# Designing a minibinder against a DUF4268 protein

The target is a DUF4268 domain-containing protein from Alphaproteobacteria.

Target sequence: MTDDLQRYLQVFAQKATAAGLPVRNPGSNWVPLTPLARGSHVSLSVARNQIQVNLNNDDDADRTKFELLHADRAAVEKEVGEGLTWEKKDGRKKTSVRATMDAGYGDREWDAQHEWALRMISRFQRSFGTRLG

Starting binder: MSREERRRAFEEHRREFRRRVEEVRNPEARADGEELSRLMESIDADSLTVEQISEIRARGLELLRKHKNQERFREILIVALLPMAALARALLA

Modelled complex:
Amino acid sequence: MTDDLQRYLQVFAQKATAAGLPVRNPGSNWVPLTPLARGSHVSLSVARNQIQVNLNNDDDADRTKFELLHADRAAVEKEVGEGLTWEKKDGRKKTSVRATMDAGYGDREWDAQHEWALRMISRFQRSFGTRLG
Amino acid sequence: MSREERRRAFEEHRREFRRRVEEVRNPEARADGEELSRLMESIDADSLTVEQISEIRARGLELLRKHKNQERFREILIVALLPMAALARALLA
Repeated sequence: MTDDLQRYLQVFAQKATAAGLPVRNPGSNWVPLTPLARGSHVSLSVARNQIQVNLNNDDDADRTKFELLHADRAAVEKEVGEGLTWEKKDGRKKTSVRATMDAGYGDREWDAQHEWALRMISRFQRSFGTRLG
Repeated sequence: MSREERRRAFEEHRREFRRRVEEVRNPEARADGEELSRLMESIDADSLTVEQISEIRARGLELLRKHKNQERFREILIVALLPMAALARALLA
């Protein structure tokens, strides 16, 4: 189980590097990218039955980044190609925007998952980087 | 989007921003808006770069955080920054 996740992330990181994405050191169940703006970075999170591409605004206690991005939600979702989850929680500094695929390292189609993740990360980098960077 | 279309759009957006900043009542917010407007106006629209747009956005985000209670000024900033982001994407296409 844990060995599958490690292999999944290793293969993904190799593909992402080959694609020119600025991936950083993987965690136990995720791969962060170099920040696209101070306090904001994109990541892939991987679970057994679900993967997520997230924009993480770690410095957004006053919700300024979230407000700016959400004001353009329709355009962002059109650029990304699907509806997204827009998350803020009272009392937390972090806000996030997320795309989810209902497949993970416990499923057979890792290549398809990796290709979705690469595509989604590229779209996140472009769409949010031009708004925040 | 053609180079001419990008130039025209940028010129329109900076002109509209300048006009709306003139309506800001709070002196500190208006002064900050005028400074951002001067930055936009210093740019040769025929030679607009992603780096120049990035500088505008960085300054705009800083002003959004500085002026938390100035709702009208914050709206003016958001309305200006989103078209600038769209121009950056057009330049990168």

Every structure and effect described here comes from computational prediction rather than measurement.

## Helix 3 and the turn into helix 4

The first variant makes the binder edits Q70E, in the loop before helix 4, and F73L, within that helix. Neither original residue has a steady target contact. The result is a predicted loss. The replacements make no steady contact either, but binder I78 stops packing against target E67, so the effect may be indirect.

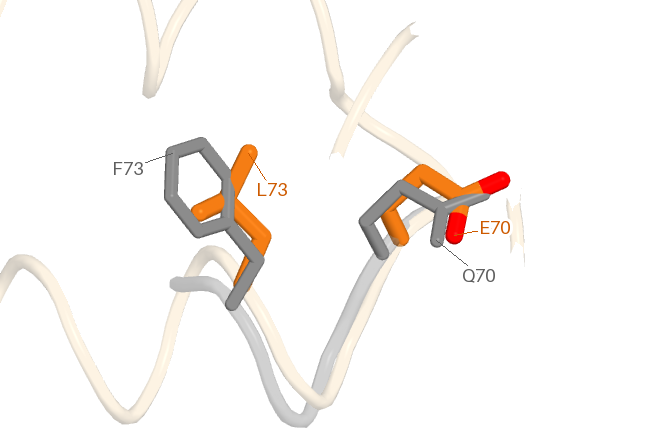
Q70E and F73L, with old side chains gray and new ones orange; target residues, blue in other close-ups, are too distant to appear. Only one of the repeated predictions is pictured each time, with dashes for its possible hydrogen bonds; some don't hold up in repeat predictions, and the text doesn't count them.

Next come R65T and L92Q. Binder R65, on helix 3, forms salt bridges with target D59, D60 and D62, hydrogen-bonds to the D59 backbone and rests against T64. Binder L92 only grazes target R126 and T130. A large predicted loss follows, with no reliable placement of the binder. Removing a positive charge from an acidic loop is a plausible cause.

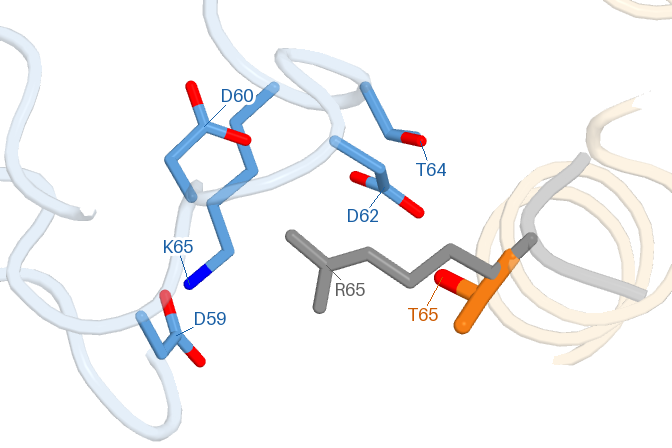
R65T beside target D59, D60, D62, T64 and K65.

R57N with R65N changes that arginine and another on helix 3. Binder R57 hydrogen-bonds to the backbone of target T130 and G133 and lies against T130 and R131. The predicted loss is large. N57 keeps only the T130 bond, while N65 hydrogen-bonds to target T64. Binder K68 gains a salt bridge to target D62, apparently too little to replace those lost.

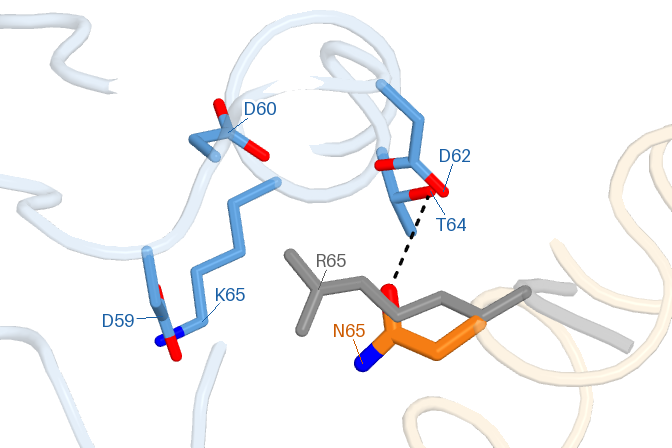
R65N with target D59, D60, D62 and T64.

R57Y and R65Y put aromatic rings at the same two sites, facing the target's C-terminus and acidic loop. This too gives a large predicted loss. Y57 hydrogen-bonds to the backbone of target R131, Y65 merely leans on target T64, and binder A85 and A88 lose their packing. Bulk seems a poor substitute for charge beside the loop.

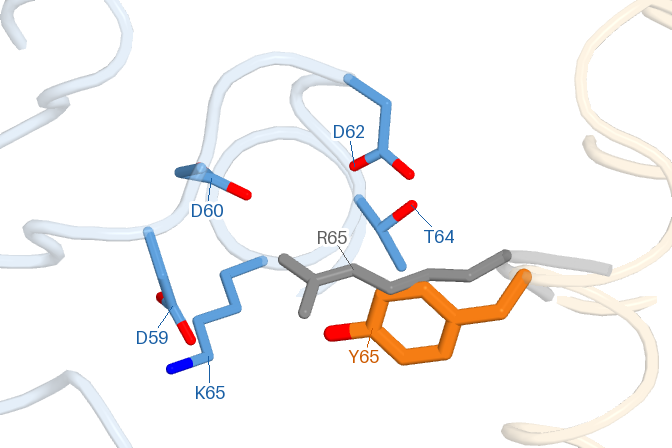
R65Y near target D59, D60, D62 and T64.

## Helix 4 and its neighbors

S54N removes a binder serine that hydrogen-bonds to the backbone of target G133, and it comes with R89Q. Binder R89, on helix 4, forms a salt bridge with target E79, hydrogen-bonds to T130, packs against both, and makes a backbone hydrogen bond to target R126. The pair brings a large predicted loss, and the binding arrangement becomes uncertain. Glutamine cannot preserve the salt bridge, which may contribute.

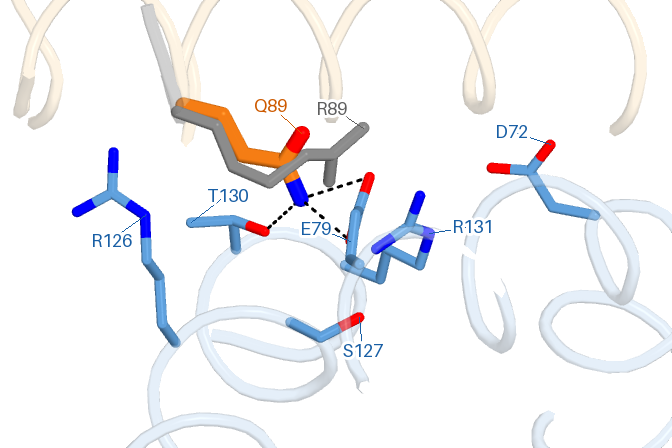
R89Q among target E79, R126, T130 and R131.

R74K and R89H alter both ends of helix 4, where the two arginines pair with target E67 and E79, respectively. Again the predicted loss is large, and no dependable complex emerges. Lysine has less reach than arginine and histidine is mostly neutral, so either pairing could suffer.

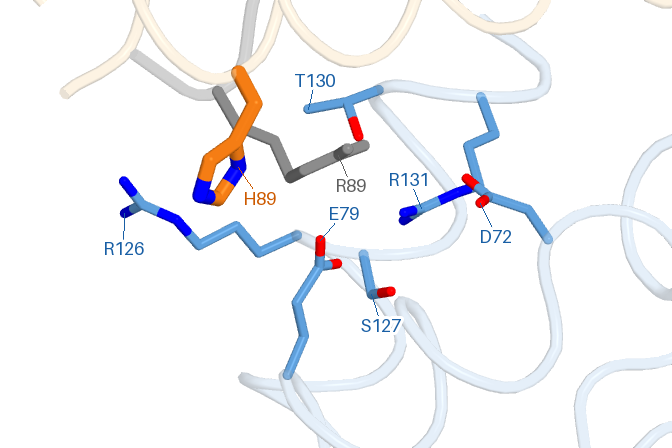
R89H facing target E79, R126, T130 and R131.

The next variant combines K68P and E71S. Binder K68 sits in the loop and touches target D62, whereas binder E71, on helix 4, has no steady partner. The outcome is a large predicted loss. No trustworthy pose is available to explain it, though proline might distort the turn between the helices.

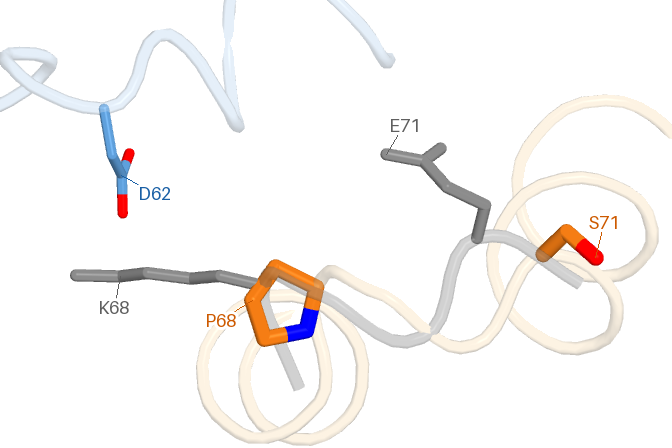
K68P and E71S laid onto the earlier design's pose, near target D62.

L82Y and R89W place two aromatics on helix 4. Binder L82 nestles against target L68, A71 and D72, while R89 supplies the bridge to target E79. They produce a large predicted loss and leave the binder without a well-defined position. Crowding and the missing charge are both possible causes.

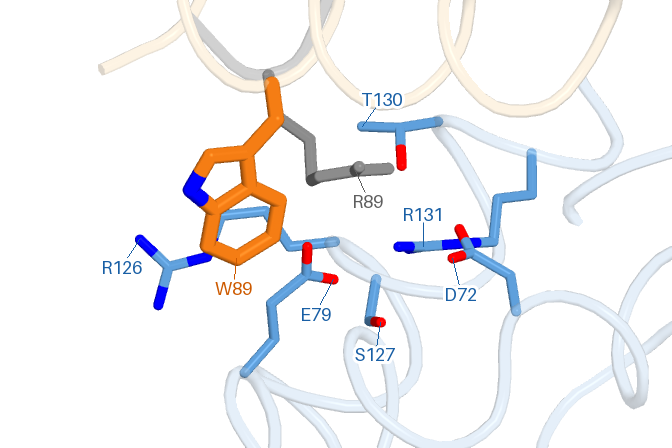
R89W with target D72, E79, R126 and T130.

R57H and R89E replace the two binder arginines that hydrogen-bond to target T130. Here also there is a large predicted loss, so the starting design remains the running best. The new contacts cannot be read reliably, but a glutamate could be repelled by target E79.

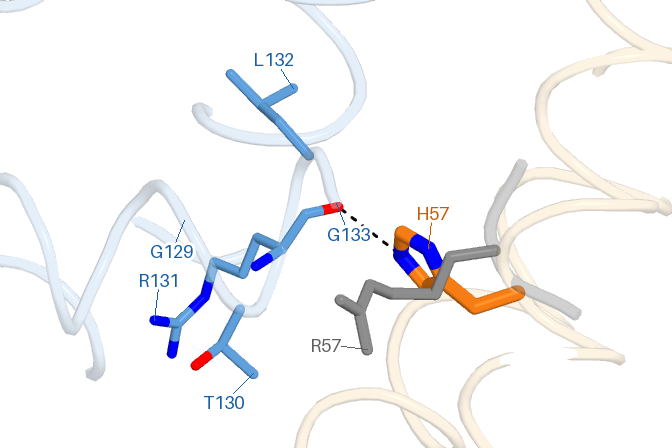
R57H beside target residues G129 through G133.

## Across the face of both helices

R57Q and L61M both lie on helix 3. Binder R57 holds the target's C-terminal backbone, and binder L61 contacts target L68 and L132. This variant gives a predicted gain and becomes the running best, so both edits carry forward. Q57 retains the hydrogen bond to the target T130 backbone, M61 lies against target T64 and K65, and binder R65 gives up its bridge to target D59. Flexible methionine may fit this surface better, but the contacts do not clearly explain the gain, and neither edit is tested alone.

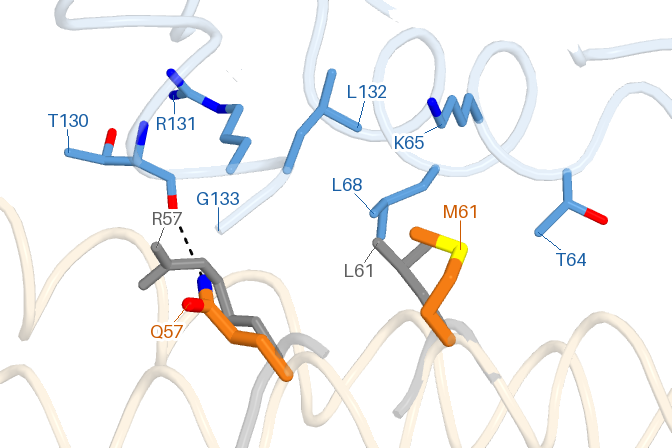
R57Q and L61M with target T64, K65, L68, T130 and L132.

On this background, K68L changes the lysine touching target D62, and L81R changes a helix 4 leucine that just brushes target L68. A large predicted loss results. Binder L68 still touches D62, while R81 packs against target L68 and bonds to the target R131 backbone. Other contacts also appear, but binder Q57 loses its hydrogen bond and binder L82 leaves target L68 and A71. The added contacts may come at the expense of a better fit.

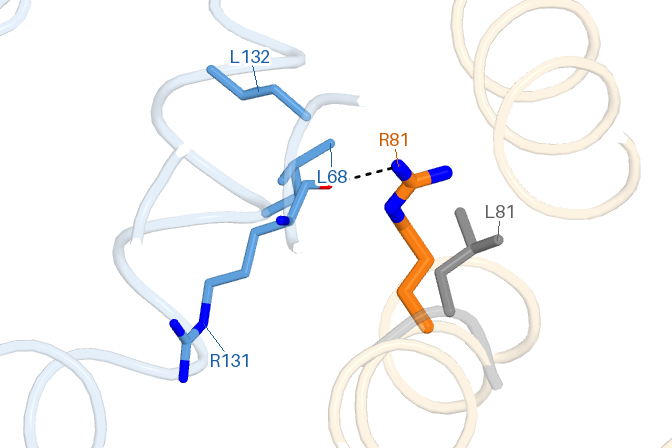
L81R near target L68, R131 and L132.

L81N revisits that lightly engaged leucine, together with R89E at the partner of target E79. The predicted loss is again large. N81 contacts target L68 and the R131 backbone, and E89 forms a salt bridge with target R126 instead of E79. Binder K68, I78 and L82 each lose some packing, suggesting that the new pairings unsettle the wider interface.

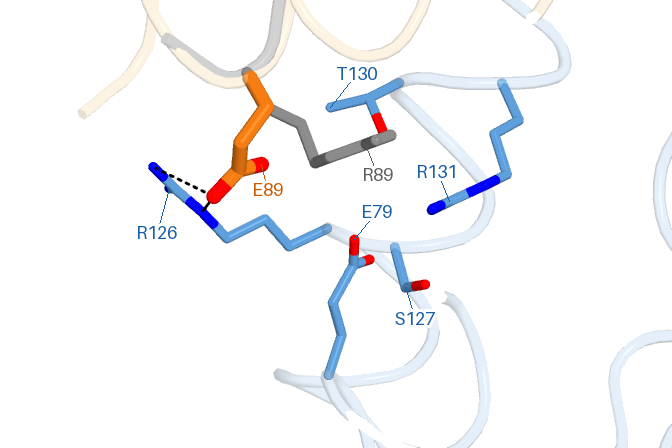
R89E among target E79, R126, T130 and R131.

R65E reverses the charge that pairs with target D60 and D62. Its companion, I78L, reshapes a helix 4 side chain resting on target E67 and L68. Together they cause a large predicted loss, with no convincing docked arrangement. Repulsion from the acidic loop is a likely reason, although I78L may share the cost.

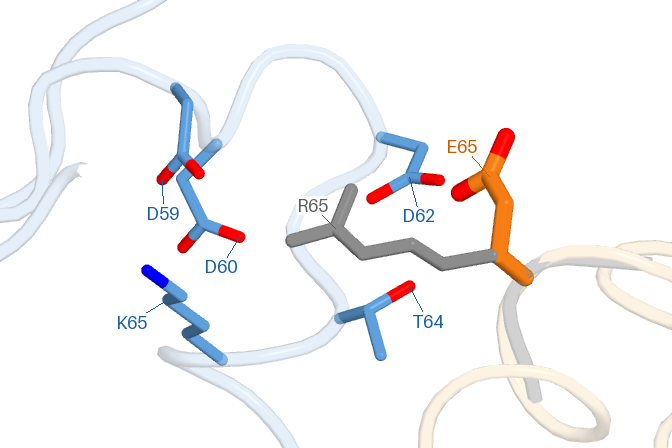
R65E laid onto the earlier design's pose, beside target D59, D60 and D62.

R65W replaces the same loop-facing arginine, while A85S changes a helix 4 alanine that touches target R131. This pair also shows a large predicted loss. S85 keeps that contact and adds a hydrogen bond to the target T130 backbone, but W65 retains only the packing against target T64. As with tyrosine, a ring seems unable to make up for the salt bridges.

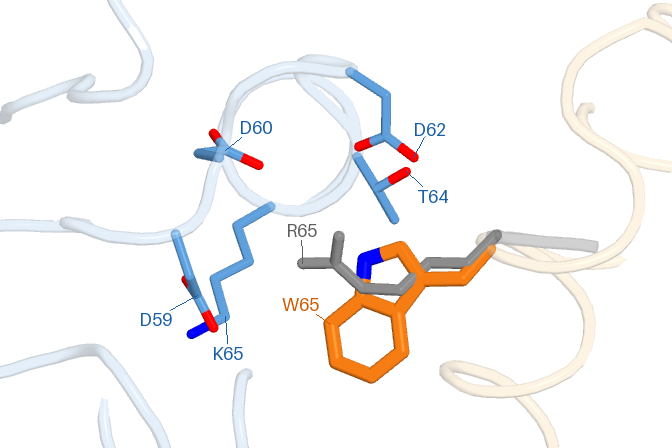
R65W with target D59, D60, D62 and T64.

## The C-terminal half of helix 4

L82N and R89D replace the leucine on target L68, A71 and D72 and the arginine on target E79 and T130. The result is a large predicted loss. N82 touches only D72, D89 pairs with target R126, and binder R65 loses its bridge to target D60. Once more, pairing with R126 appears not to compensate for leaving E79 and T130.

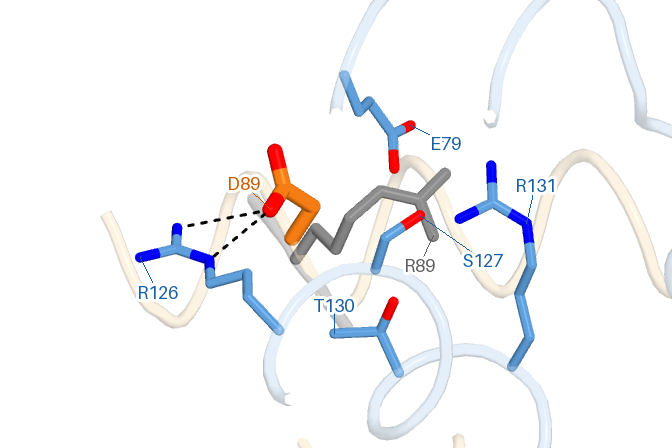
R89D facing target E79, R126, T130 and R131.

N69G, in the loop, and A88K, on helix 4, change binder residues with no steady target contact in the running best. A predicted gain follows, and both edits are kept. K88 lies against target T130 and hydrogen-bonds to the backbone of G133, while G69 has no steady partner. Lysine plausibly suits the target's chain end, and glycine may relax the binder's turn, but their shares cannot be separated.

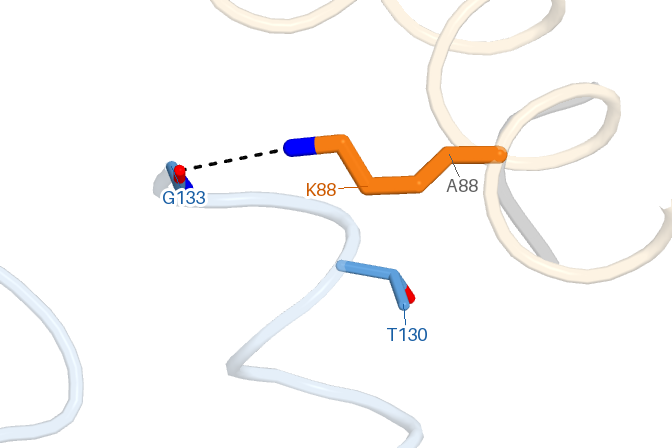
A88K beside target T130 and G133.

L82N now comes with A93Y. Binder L82 still contacts target L68, A71 and D72, and the terminal A93 only skims target R126. The prediction is essentially unchanged, so the running best stays. N82 keeps the D72 contact and hydrogen-bonds to the target L68 backbone, and Y93 packs against R126. Binder L81 gains contact with target L68, while binder R89 loses its backbone bond to R126. Asparagine can evidently be tolerated here, which points toward R89D in the earlier pair, although the background differs and Y93 may compensate.

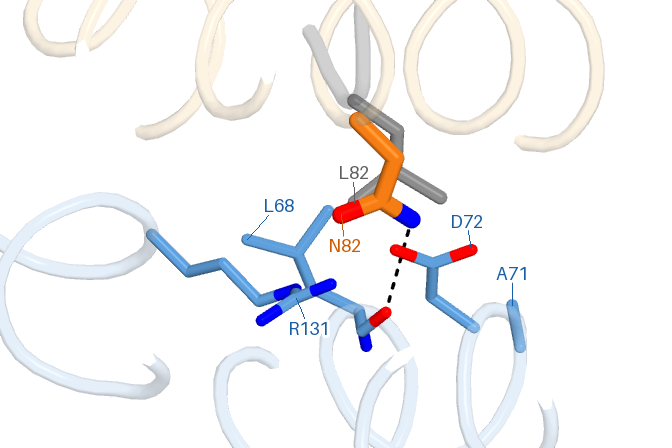
L82N with target L68, A71, D72 and R131.

## The whole interface

The best design overall carries R57Q, L61M, N69G and A88K. It shows a large predicted gain over the start, with a confidently modelled interface.

Final binder: MSREERRRAFEEHRREFRRRVEEVRNPEARADGEELSRLMESIDADSLTVEQISEIQARGMELLRKHKGQERFREILIVALLPMAALKRALLA

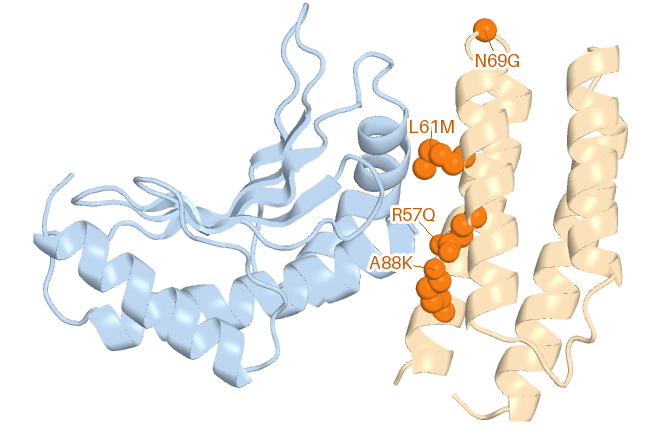
The final complex, with the target pale blue, the binder pale orange and side chains that differ from the start as orange spheres.

The predictions favor a binder that meets this target's acidic patches with long, positive side chains: R65 and K68 at target D62, R74 at target E67, and R89 at target E79. The case is strongest for R65 and R89, since every variant replacing either has a large predicted loss, though always alongside a second edit.

Between these charges, the favored design uses nonpolar packing: binder M61 and L64 on target T64, I78 and L82 around target L68, and A85 on target R131. Position 82 can accept asparagine in at least one setting. At the target's C-terminus, the predictions favor flexible donors that reach the backbone, as binder Q57 and K88 do.

They argue against neutral or acidic replacements at binder positions 65 and 89, and suggest caution with polar residues at 81 or proline in the loop. Above all, they favor adding contacts at the rim while keeping both arginine anchors in place.